The target here was a lipid II-degrading bacteriocin from an unclassified Pseudomonas, and the sequence used may be only one domain of it. Bacteriocins of this kind kill related bacteria by destroying a precursor of the cell wall. Every structure described below, and every judgment about binding, was computed rather than measured.

The target's sequence: METPKLSGGTFSPVKALAHYLWGKGEKLEVDINTIGLQIREHKLSLLKQTIKSTKSPGTYHLVDPKVAYDTGKDSLISGAYLGRITLHVEGDFTRNQDTSWRFLGTVKAYHDFYDFDKSDRPLALEQLTTAGRALPGKGYEINISGEHKIHLIGKGFQTPNF
The starting binder's sequence: DAILQELLDLAIFVATGSERARRRFLRFVDRMERNPGKYSREEELRRLREARAEMEEIAEEEARQ

Predicted structure:
Amino acid sequence: METPKLSGGTFSPVKALAHYLWGKGEKLEVDINTIGLQIREHKLSLLKQTIKSTKSPGTYHLVDPKVAYDTGKDSLISGAYLGRITLHVEGDFTRNQDTSWRFLGTVKAYHDFYDFDKSDRPLALEQLTTAGRALPGKGYEINISGEHKIHLIGKGFQTPNF
Amino acid sequence: DAILQELLDLAIFVATGSERARRRFLRFVDRMERNPGKYSREEELRRLREARAEMEEIAEEEARQ
Repeated sequence: METPKLSGGTFSPVKALAHYLWGKGEKLEVDINTIGLQIREHKLSLLKQTIKSTKSPGTYHLVDPKVAYDTGKDSLISGAYLGRITLHVEGDFTRNQDTSWRFLGTVKAYHDFYDFDKSDRPLALEQLTTAGRALPGKGYEINISGEHKIHLIGKGFQTPNF
Repeated sequence: DAILQELLDLAIFVATGSERARRRFLRFVDRMERNPGKYSREEELRRLREARAEMEEIAEEEARQ
């Protein structure tokens, strides 16, 4: 028995489209570690606020249960089939006396939904959008499974946006 | 990026074509998708163009029937 999956490779966007056209609404599976997340502290509002406001040395447990995240800014490939997703980010922030810090976190993703009506995917091409409206497809759930570990380090209280 | 664009163009082509061409396209996509990173970008493009030629031949054969 095989659950349909996207590998995160070059052909995943086309497989996702083919599934919309012919997959009959069945859900797809995606491993969170294949989607090219490039999570930095400036992209995580709770962590950004914690870096800014936490002056006392120590270890603080952070839970950010719903982080809006644009996969397209990290990866053209995954952005083409995931677009904007919601992450759960949880972990330990440690502040040291020299103002250095680290965040050891675990990232999970809520499921996503694939369709053309509300897709913010870069380049649901105009041709494809027009054809997609003329061709019956069926939206489906993308289950983003697994855990993605992040280890962020820095110093001070600012989170530059590069 | 160019490879993604060619893939999307091909998907539109087969979406409006025959079931036989569609089956070949889906088999090709599934095979390549299950083997991420196996081929260089140049080899992926070559394989895509080869697959497109096969699907166009299927469409031409069916049009003659």

The starting design was a 65-residue minibinder whose first two helices supplied most of the modelled interface. On helix 1, Leu4 lay against the target's Pro13, Leu7 against its Phe11 and Val14, and Ile12 against its Leu128. On helix 2, Arg22, Phe25 and Leu26 gathered around the target's Trp22, with Phe25 also reaching its Val14. Phe28 and Met32 covered the target's Phe11, while Val29 sat on its Val14 and Lys15. Asp30 formed a salt bridge with that same lysine.

The most connected binder residue was Glu33, near the end of helix 2. It formed a salt bridge with the target's Lys15 and hydrogen-bonded to its Ser7 and Ser12. In the loop that followed, Pro36 rested on the target's Ser7, and on helix 3 Glu44 hydrogen-bonded to its Thr10 and packed against its Phe11. This design was the first reference, the term used here for the best design so far.

The first step built a variant of the reference with three helix 1 mutations: leucine in place of Ile3, methionine in place of Leu8 and valine in place of Ile12. Toward the target, it was predicted to be the stronger binder, and it became the new reference. Leu3 now packed against the target's Thr10, which Ile3 had only grazed. Met8 covered the target's Pro13, Val14, Leu125 and Leu128, whereas Val12 had a looser hold on Leu128 than isoleucine had. Glu44 lost its hydrogen bond to Thr10. All three new side chains were nonpolar, which probably suited this greasy surface, but their separate contributions can't be told apart.

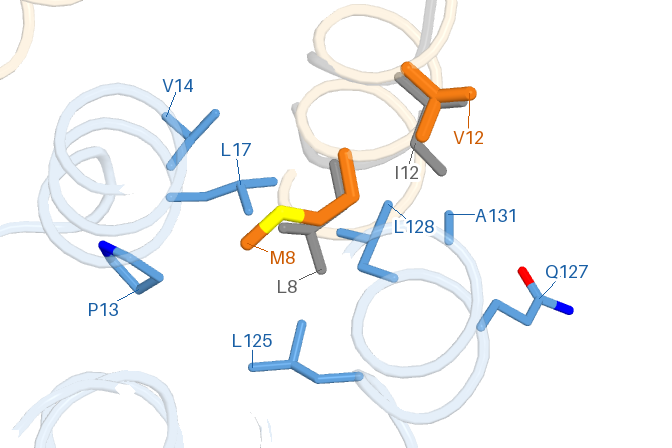
Methionine in place of Leu8 and valine in place of Ile12, near the target's Pro13, Val14, Leu17 and Leu128; the old side chains are gray, the new ones orange and the target's residues blue. Each close-up shows one of several predicted models, with close polar atoms joined by dashes; the text follows the consensus of the predictions, so the two can differ.

The next step put isoleucine in place of Leu4 and asparagine in place of Ala15, both on helix 1. Carrying them, the complex was predicted to be less stable than the reference, which was kept. Ile4 left the target's Pro13 for its Leu125. Asn15 still packed on the target's Trp22, and added a hydrogen bond to it and a contact with Leu135. The polar asparagine may have paid a cost for sitting among nonpolar neighbours, though the contacts alone don't settle it.

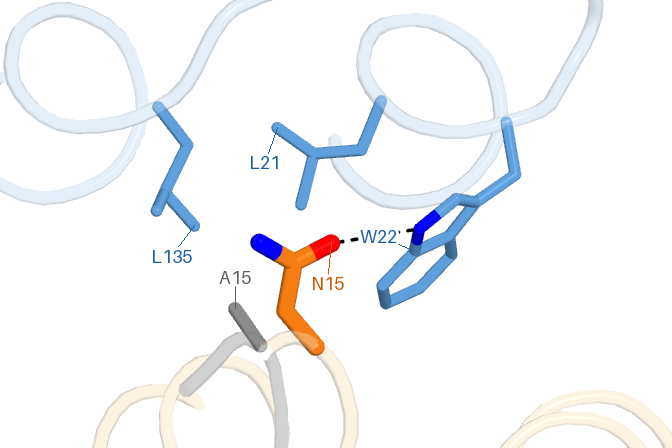
Asparagine in place of Ala15, near the target's Leu21, Trp22 and Leu135.

Then came leucine in place of Ala15, leucine in place of Phe28 and lysine in place of Glu44. With these mutations, the binder was predicted to attach less firmly, and the reference stood. Leu15 touched the target's Leu17, Leu21 and Trp22, more than alanine had. Leu28, however, made only slight contact with the target's Phe11, and Lys44 exchanged packing on Phe11 for a hydrogen bond to Thr10. Elsewhere, Phe25 came off Trp22 and Asp30 lost its salt bridge with Lys15. The bulkier residue at 15 may have disturbed its surroundings, but three mutations were in play.

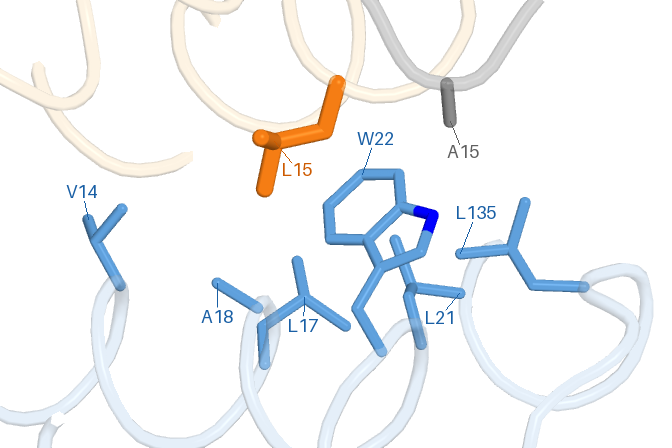
Leucine in place of Ala15, near the target's Val14, Leu17, Ala18, Leu21 and Trp22.

The following step combined valine in place of Leu3, leucine in place of Phe25 and asparagine in place of Phe28. Engagement with the target was predicted to be impaired, so the mutations were dropped. The binder shifted on the surface. Val3 moved from the target's Thr10 to its Ile77, Leu25 kept only a faint touch on Val14, and Asn28 held nothing steadily where Phe28 had covered Phe11. Losing two aromatic side chains beside the target's Phe11 and Trp22 is a likely reason.

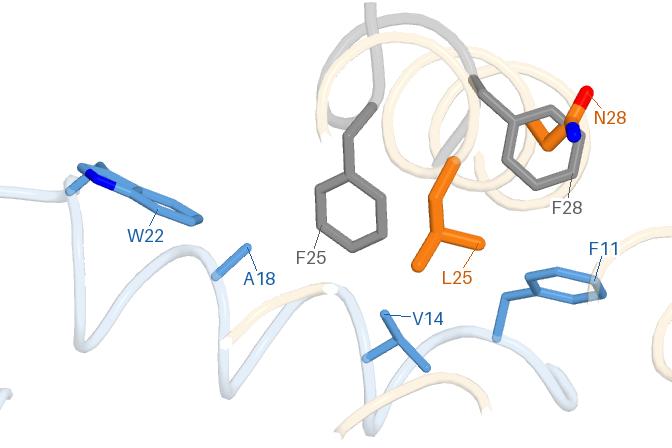
Leucine in place of Phe25 and asparagine in place of Phe28, near the target's Phe11, Val14, Ala18 and Trp22.

The next variant carried glutamine in place of Met8, alanine in place of Val14 and serine in place of Phe25. Its predicted affinity decreased relative to the reference, which again stayed. Gln8 gave up the four nonpolar residues that Met8 had covered and packed on the target's Gln127 instead. Ser25 had no steady partner, while position 14 had only brushed the target's Trp22 and still did. The likeliest reason is the loss of nonpolar surface at 8 and 25 together.

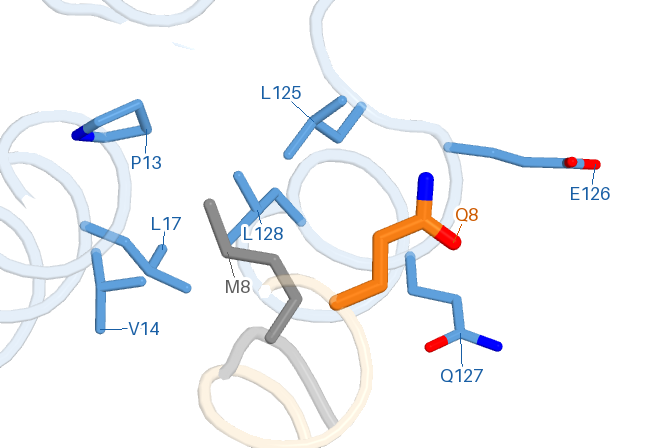
Glutamine in place of Met8, near the target's Pro13, Val14, Leu125, Gln127 and Leu128.

Valine in place of Leu7 on helix 1 and leucine in place of Glu44 on helix 3 were paired next: a probable impairment on the target, and a large one by prediction. The reference was unchanged. Val7 still packed on the target's Phe11 and Val14, and Leu44 on its Thr10 and Phe11. Ala15 lost its contact with Trp22. Those changes look too small to explain so large a drop.

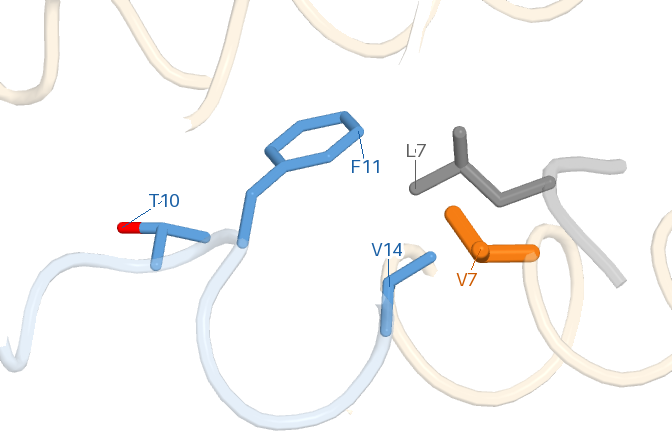
Valine in place of Leu7, near the target's Thr10, Phe11 and Val14.

Another variant was built from the reference with alanine in place of Val29, lysine in place of Glu33 and alanine in place of Pro36. Toward the target, it was predicted to be much the weaker binder, and it was set aside. The model gave no dependable placement, so the new contacts can't be read. In the reference, Glu33 had bonded to the target's Ser7, Ser12 and Lys15; a lysine there would put like charges together, which may be part of the reason.

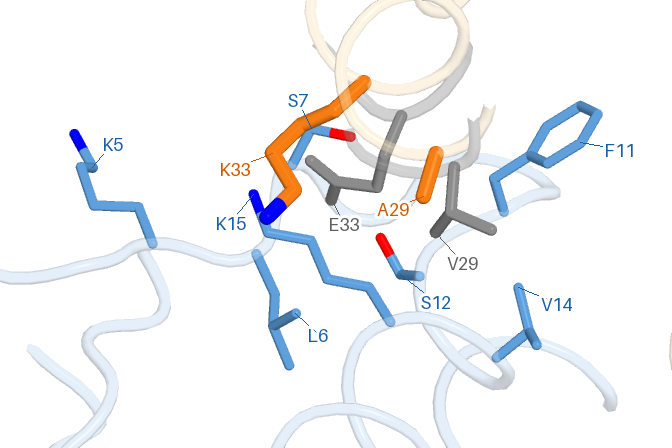
Lysine in place of Glu33 and alanine in place of Val29, laid onto the earlier design's pose near the target's Ser7, Phe11, Ser12, Val14 and Lys15.

The next step placed phenylalanine in place of Leu7 and leucine in place of Met32. Carrying this pair, the complex was predicted to be far less stable than the reference, which was retained. Both original residues had packed on the target's Phe11, Leu7 also on its Val14. No trustworthy arrangement emerged for the variant. The larger ring at 7 may have been too big for the space, but the mutation at 32 could equally be involved.

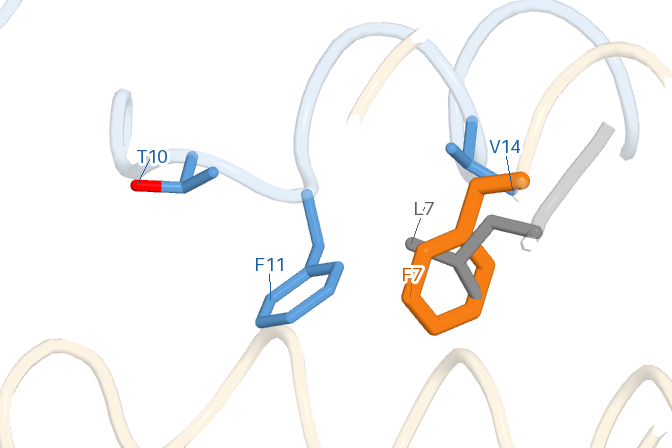
Phenylalanine in place of Leu7, near the target's Thr10, Phe11 and Val14.

Glutamate in place of Ala15 and phenylalanine in place of Glu33 followed. With both, the binder was predicted to attach much less firmly, and the reference held. Ala15 had rested on the target's Trp22, and Glu33 had held its Ser7, Ser12 and Lys15. The predicted placement was again too uncertain to interpret. Phenylalanine can't replace glutamate's charge or its side-chain hydrogen bonds, a probable contributor.

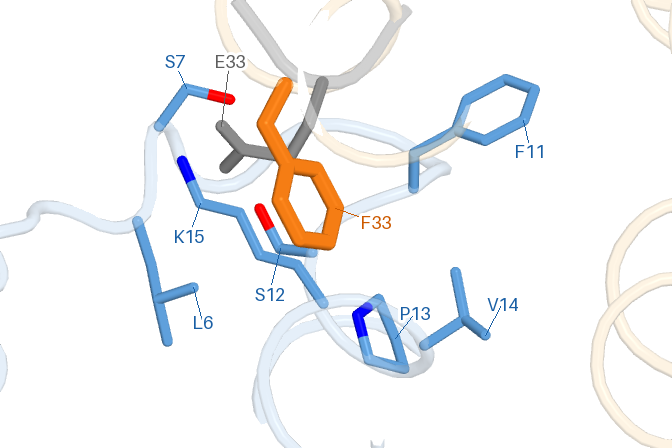
Phenylalanine in place of Glu33, laid onto the earlier design's pose near the target's Ser7, Phe11, Ser12 and Lys15.

The step after that used serine in place of Arg22 and asparagine in place of Glu44. Engagement with the target was predicted to be severely impaired, and neither mutation was carried forward. Arg22 had packed on the target's Trp22 and Glu44 on its Phe11. The model offered no reliable new contacts. Serine is much smaller than arginine and would cover less of the tryptophan, which may have mattered.

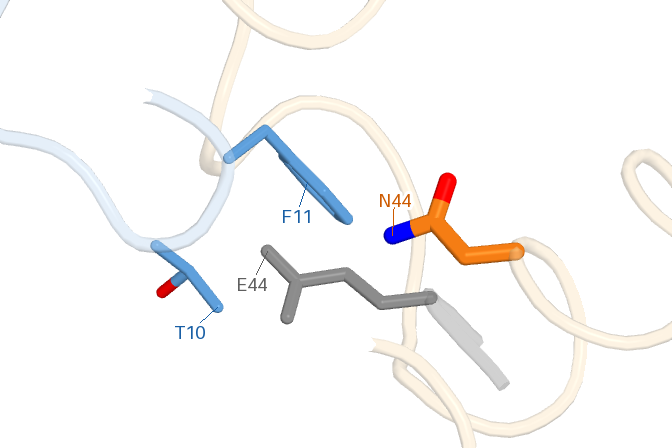
Asparagine in place of Glu44, near the target's Thr10 and Phe11.

Next came alanine in place of Leu7 and leucine in place of Met8, the latter restoring the starting residue. Predicted affinity increased relative to the reference, and this variant took its place. Ala7 kept the target's Val14 but let go of Phe11, and Leu8 packed on Leu17 rather than Met8's four partners. Glu33 gained a side-chain hydrogen bond to the backbone of the target's Ser12, and Glu44 regained its bond to Thr10. Asp30 lost its salt bridge with Lys15. The gains in polar contacts may have helped, but the mixed contacts don't fully explain the result.

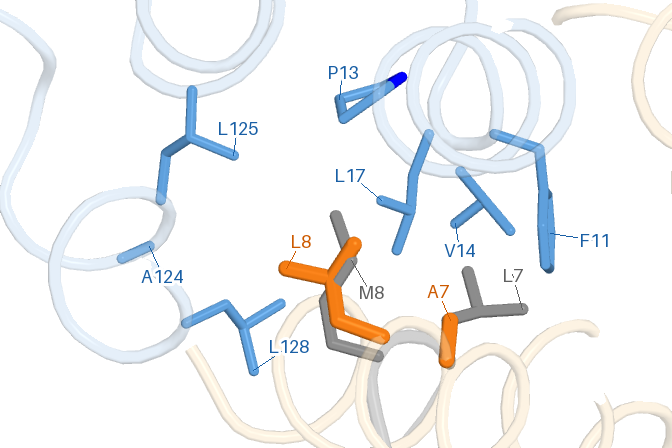
Leucine in place of Met8 and alanine in place of Leu7, near the target's Phe11, Pro13, Val14, Leu17 and Leu128.

Tyrosine in place of Asp30 and glutamine in place of Glu33 were then tried on helix 2: on the target, a probable and large impairment by prediction. The reference remained. Asp30 no longer had a steady contact to lose, whereas Glu33 was bonded to the target's Ser7 and Ser12 and packed on its Lys15. The variant's placement was unresolved. Glutamine is close to glutamate in size but lacks its charge, a plausible weakness beside a lysine.

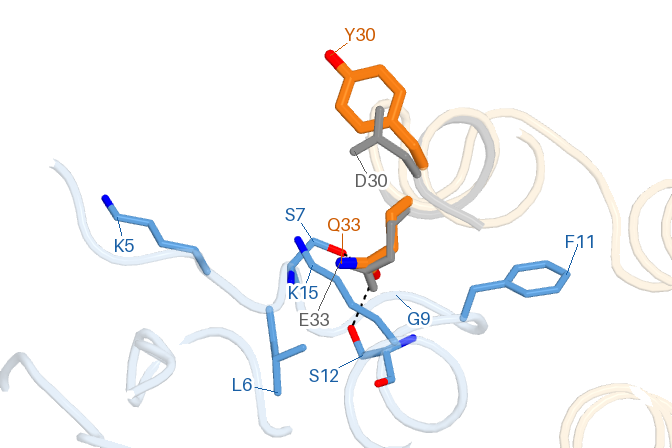
Glutamine in place of Glu33 and tyrosine in place of Asp30, near the target's Ser7, Phe11, Ser12 and Lys15.

A further variant of the reference had glutamate in place of Leu8 and leucine in place of Phe25. Toward the target, it was predicted to be the weaker binder, and it was not kept. Glu8 moved from the target's Leu17 to its Leu128, and Leu25 held Trp22 but lost Val14. A charged side chain against leucines is a poor match, which probably contributed.

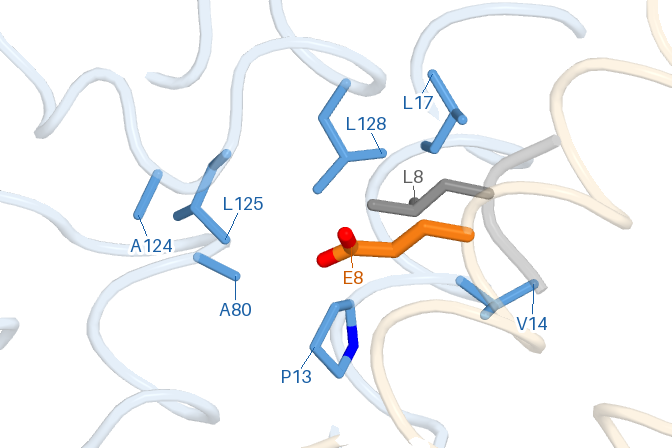
Glutamate in place of Leu8, near the target's Val14, Leu17, Ala124 and Leu128.

The next step paired glutamine in place of Leu8 with threonine in place of Phe28. The complex was predicted to be far less stable than the reference, which stayed in place. Gln8 hydrogen-bonded to the backbone of the target's Ala124 and packed on its Leu128, but Thr28 had no steady contact where Phe28 had covered Phe11. Asp30 regained its salt bridge with Lys15. The new polar contacts apparently didn't make up for the lost nonpolar and aromatic ones.

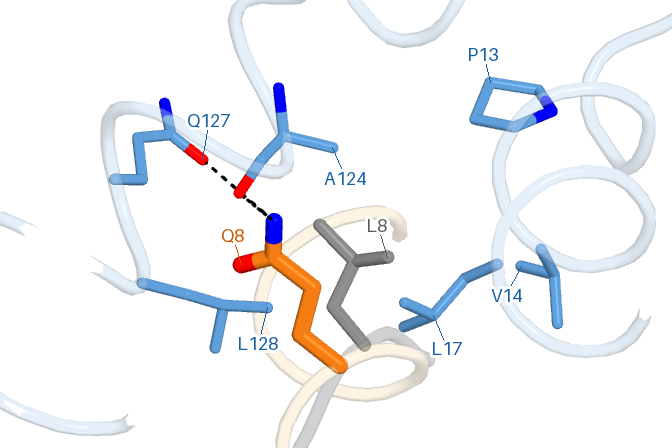
Glutamine in place of Leu8, near the target's Val14, Leu17, Ala124, Gln127 and Leu128.

Alanine then went in place of both Leu4 and Val29. With these mutations, the binder was predicted to attach much less firmly, so the reference was kept. Ala4 lost the target's Pro13 and only skimmed Thr10; Ala29 gave up Lys15 for a weak touch on Val14. Glu33 also lost its bond to the backbone of Ser12. Trimming two nonpolar side chains at once probably left too little surface covered.

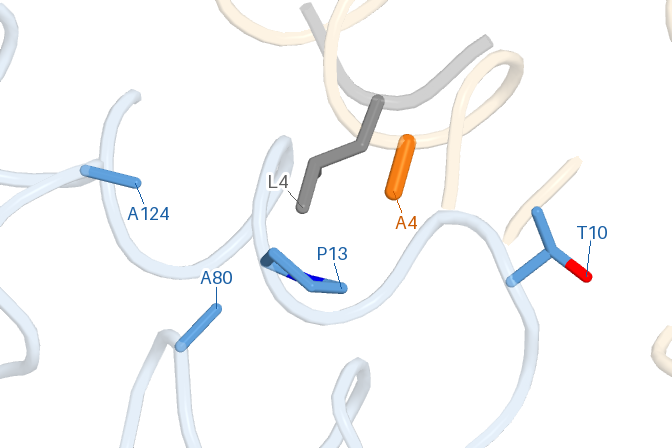
Alanine in place of Leu4, near the target's Thr10, Pro13, Ala80 and Ala124.

The last step set leucine in place of Ala21 on helix 2 and alanine in place of Pro36 in the loop. Engagement with the target was predicted to be enhanced, and the variant became the reference. Neither residue at 21 touched the target steadily, and Ala36 met Ser7 and Gly9 only lightly where proline had packed on Ser7. Ala7 and Leu48 both came to rest on the target's Phe11, while Glu33 moved off it. The direct contacts of the mutated residues don't explain the gain.

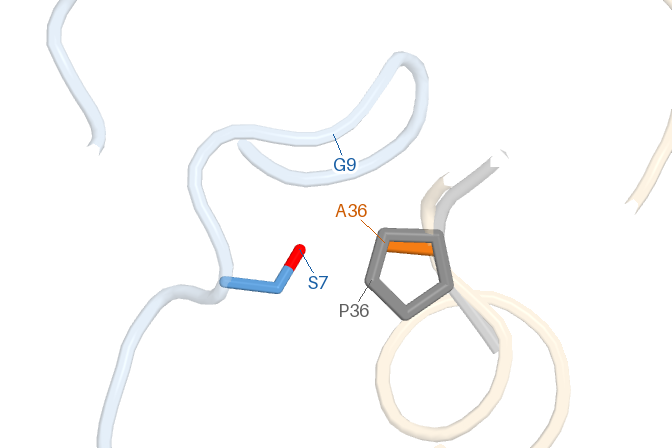
Alanine in place of Pro36, near the target's Ser7 and Gly9.

That variant was the overall best, predicted to bind far better than the starting design, with a confidently modelled interface. It differed from the start by leucine at 3 and 21, alanine at 7 and 36, and valine at 12.

The final binder's sequence: DALLQEALDLAVFVATGSERLRRRFLRFVDRMERNAGKYSREEELRRLREARAEMEEIAEEEARQ

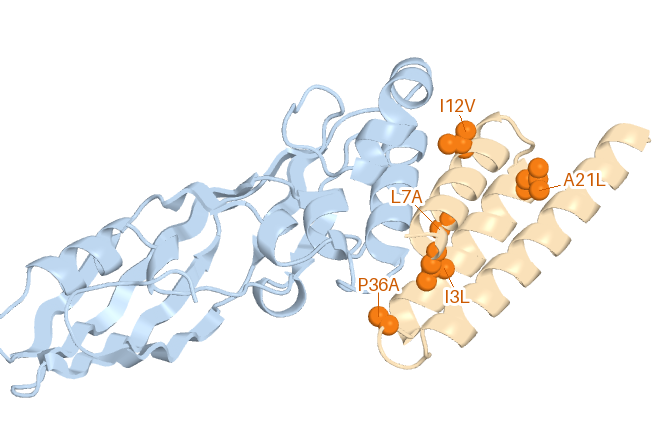
The whole final complex, with the target in pale blue, the binder in pale orange and the side chains that differ from the start as orange spheres.

For this target, the predictions favor a nonpolar helix 1 against Pro13, Val14, Ala124 and Leu128. Position 4 favors leucine; isoleucine and alanine both appeared in weaker variants. Position 8 favors leucine or methionine, since glutamine and glutamate came only with losses. Position 7 accepts alanine, while valine and phenylalanine appeared in much weaker pairs. Position 15 seems best left as a small alanine: asparagine, leucine and glutamate all accompanied declines.

On helix 2, the predictions favor phenylalanine at 25 and 28, facing the target's Trp22, Val14 and Phe11; every replacement tried came in a weaker variant. Valine at 29 looks worth keeping, as do Arg22 and Met32, though those two were each tested only once. Glutamate at 33 appears central, with its bonds to Ser7 and Ser12 beside Lys15: lysine, phenylalanine and glutamine all came with large predicted losses. On helix 3, glutamate at 44 serves Thr10 and Phe11, and lysine, leucine and asparagine there all accompanied declines.

What to avoid, then, is polar or charged side chains at 8, loss of the aromatics at 25 and 28, and any exchange of Glu33. These lessons carry a shared doubt, because no mutation was ever tested alone. Nor is touching more of the target a sure guide: alanine at 7 and at 36 gave up contacts within variants predicted to be stronger.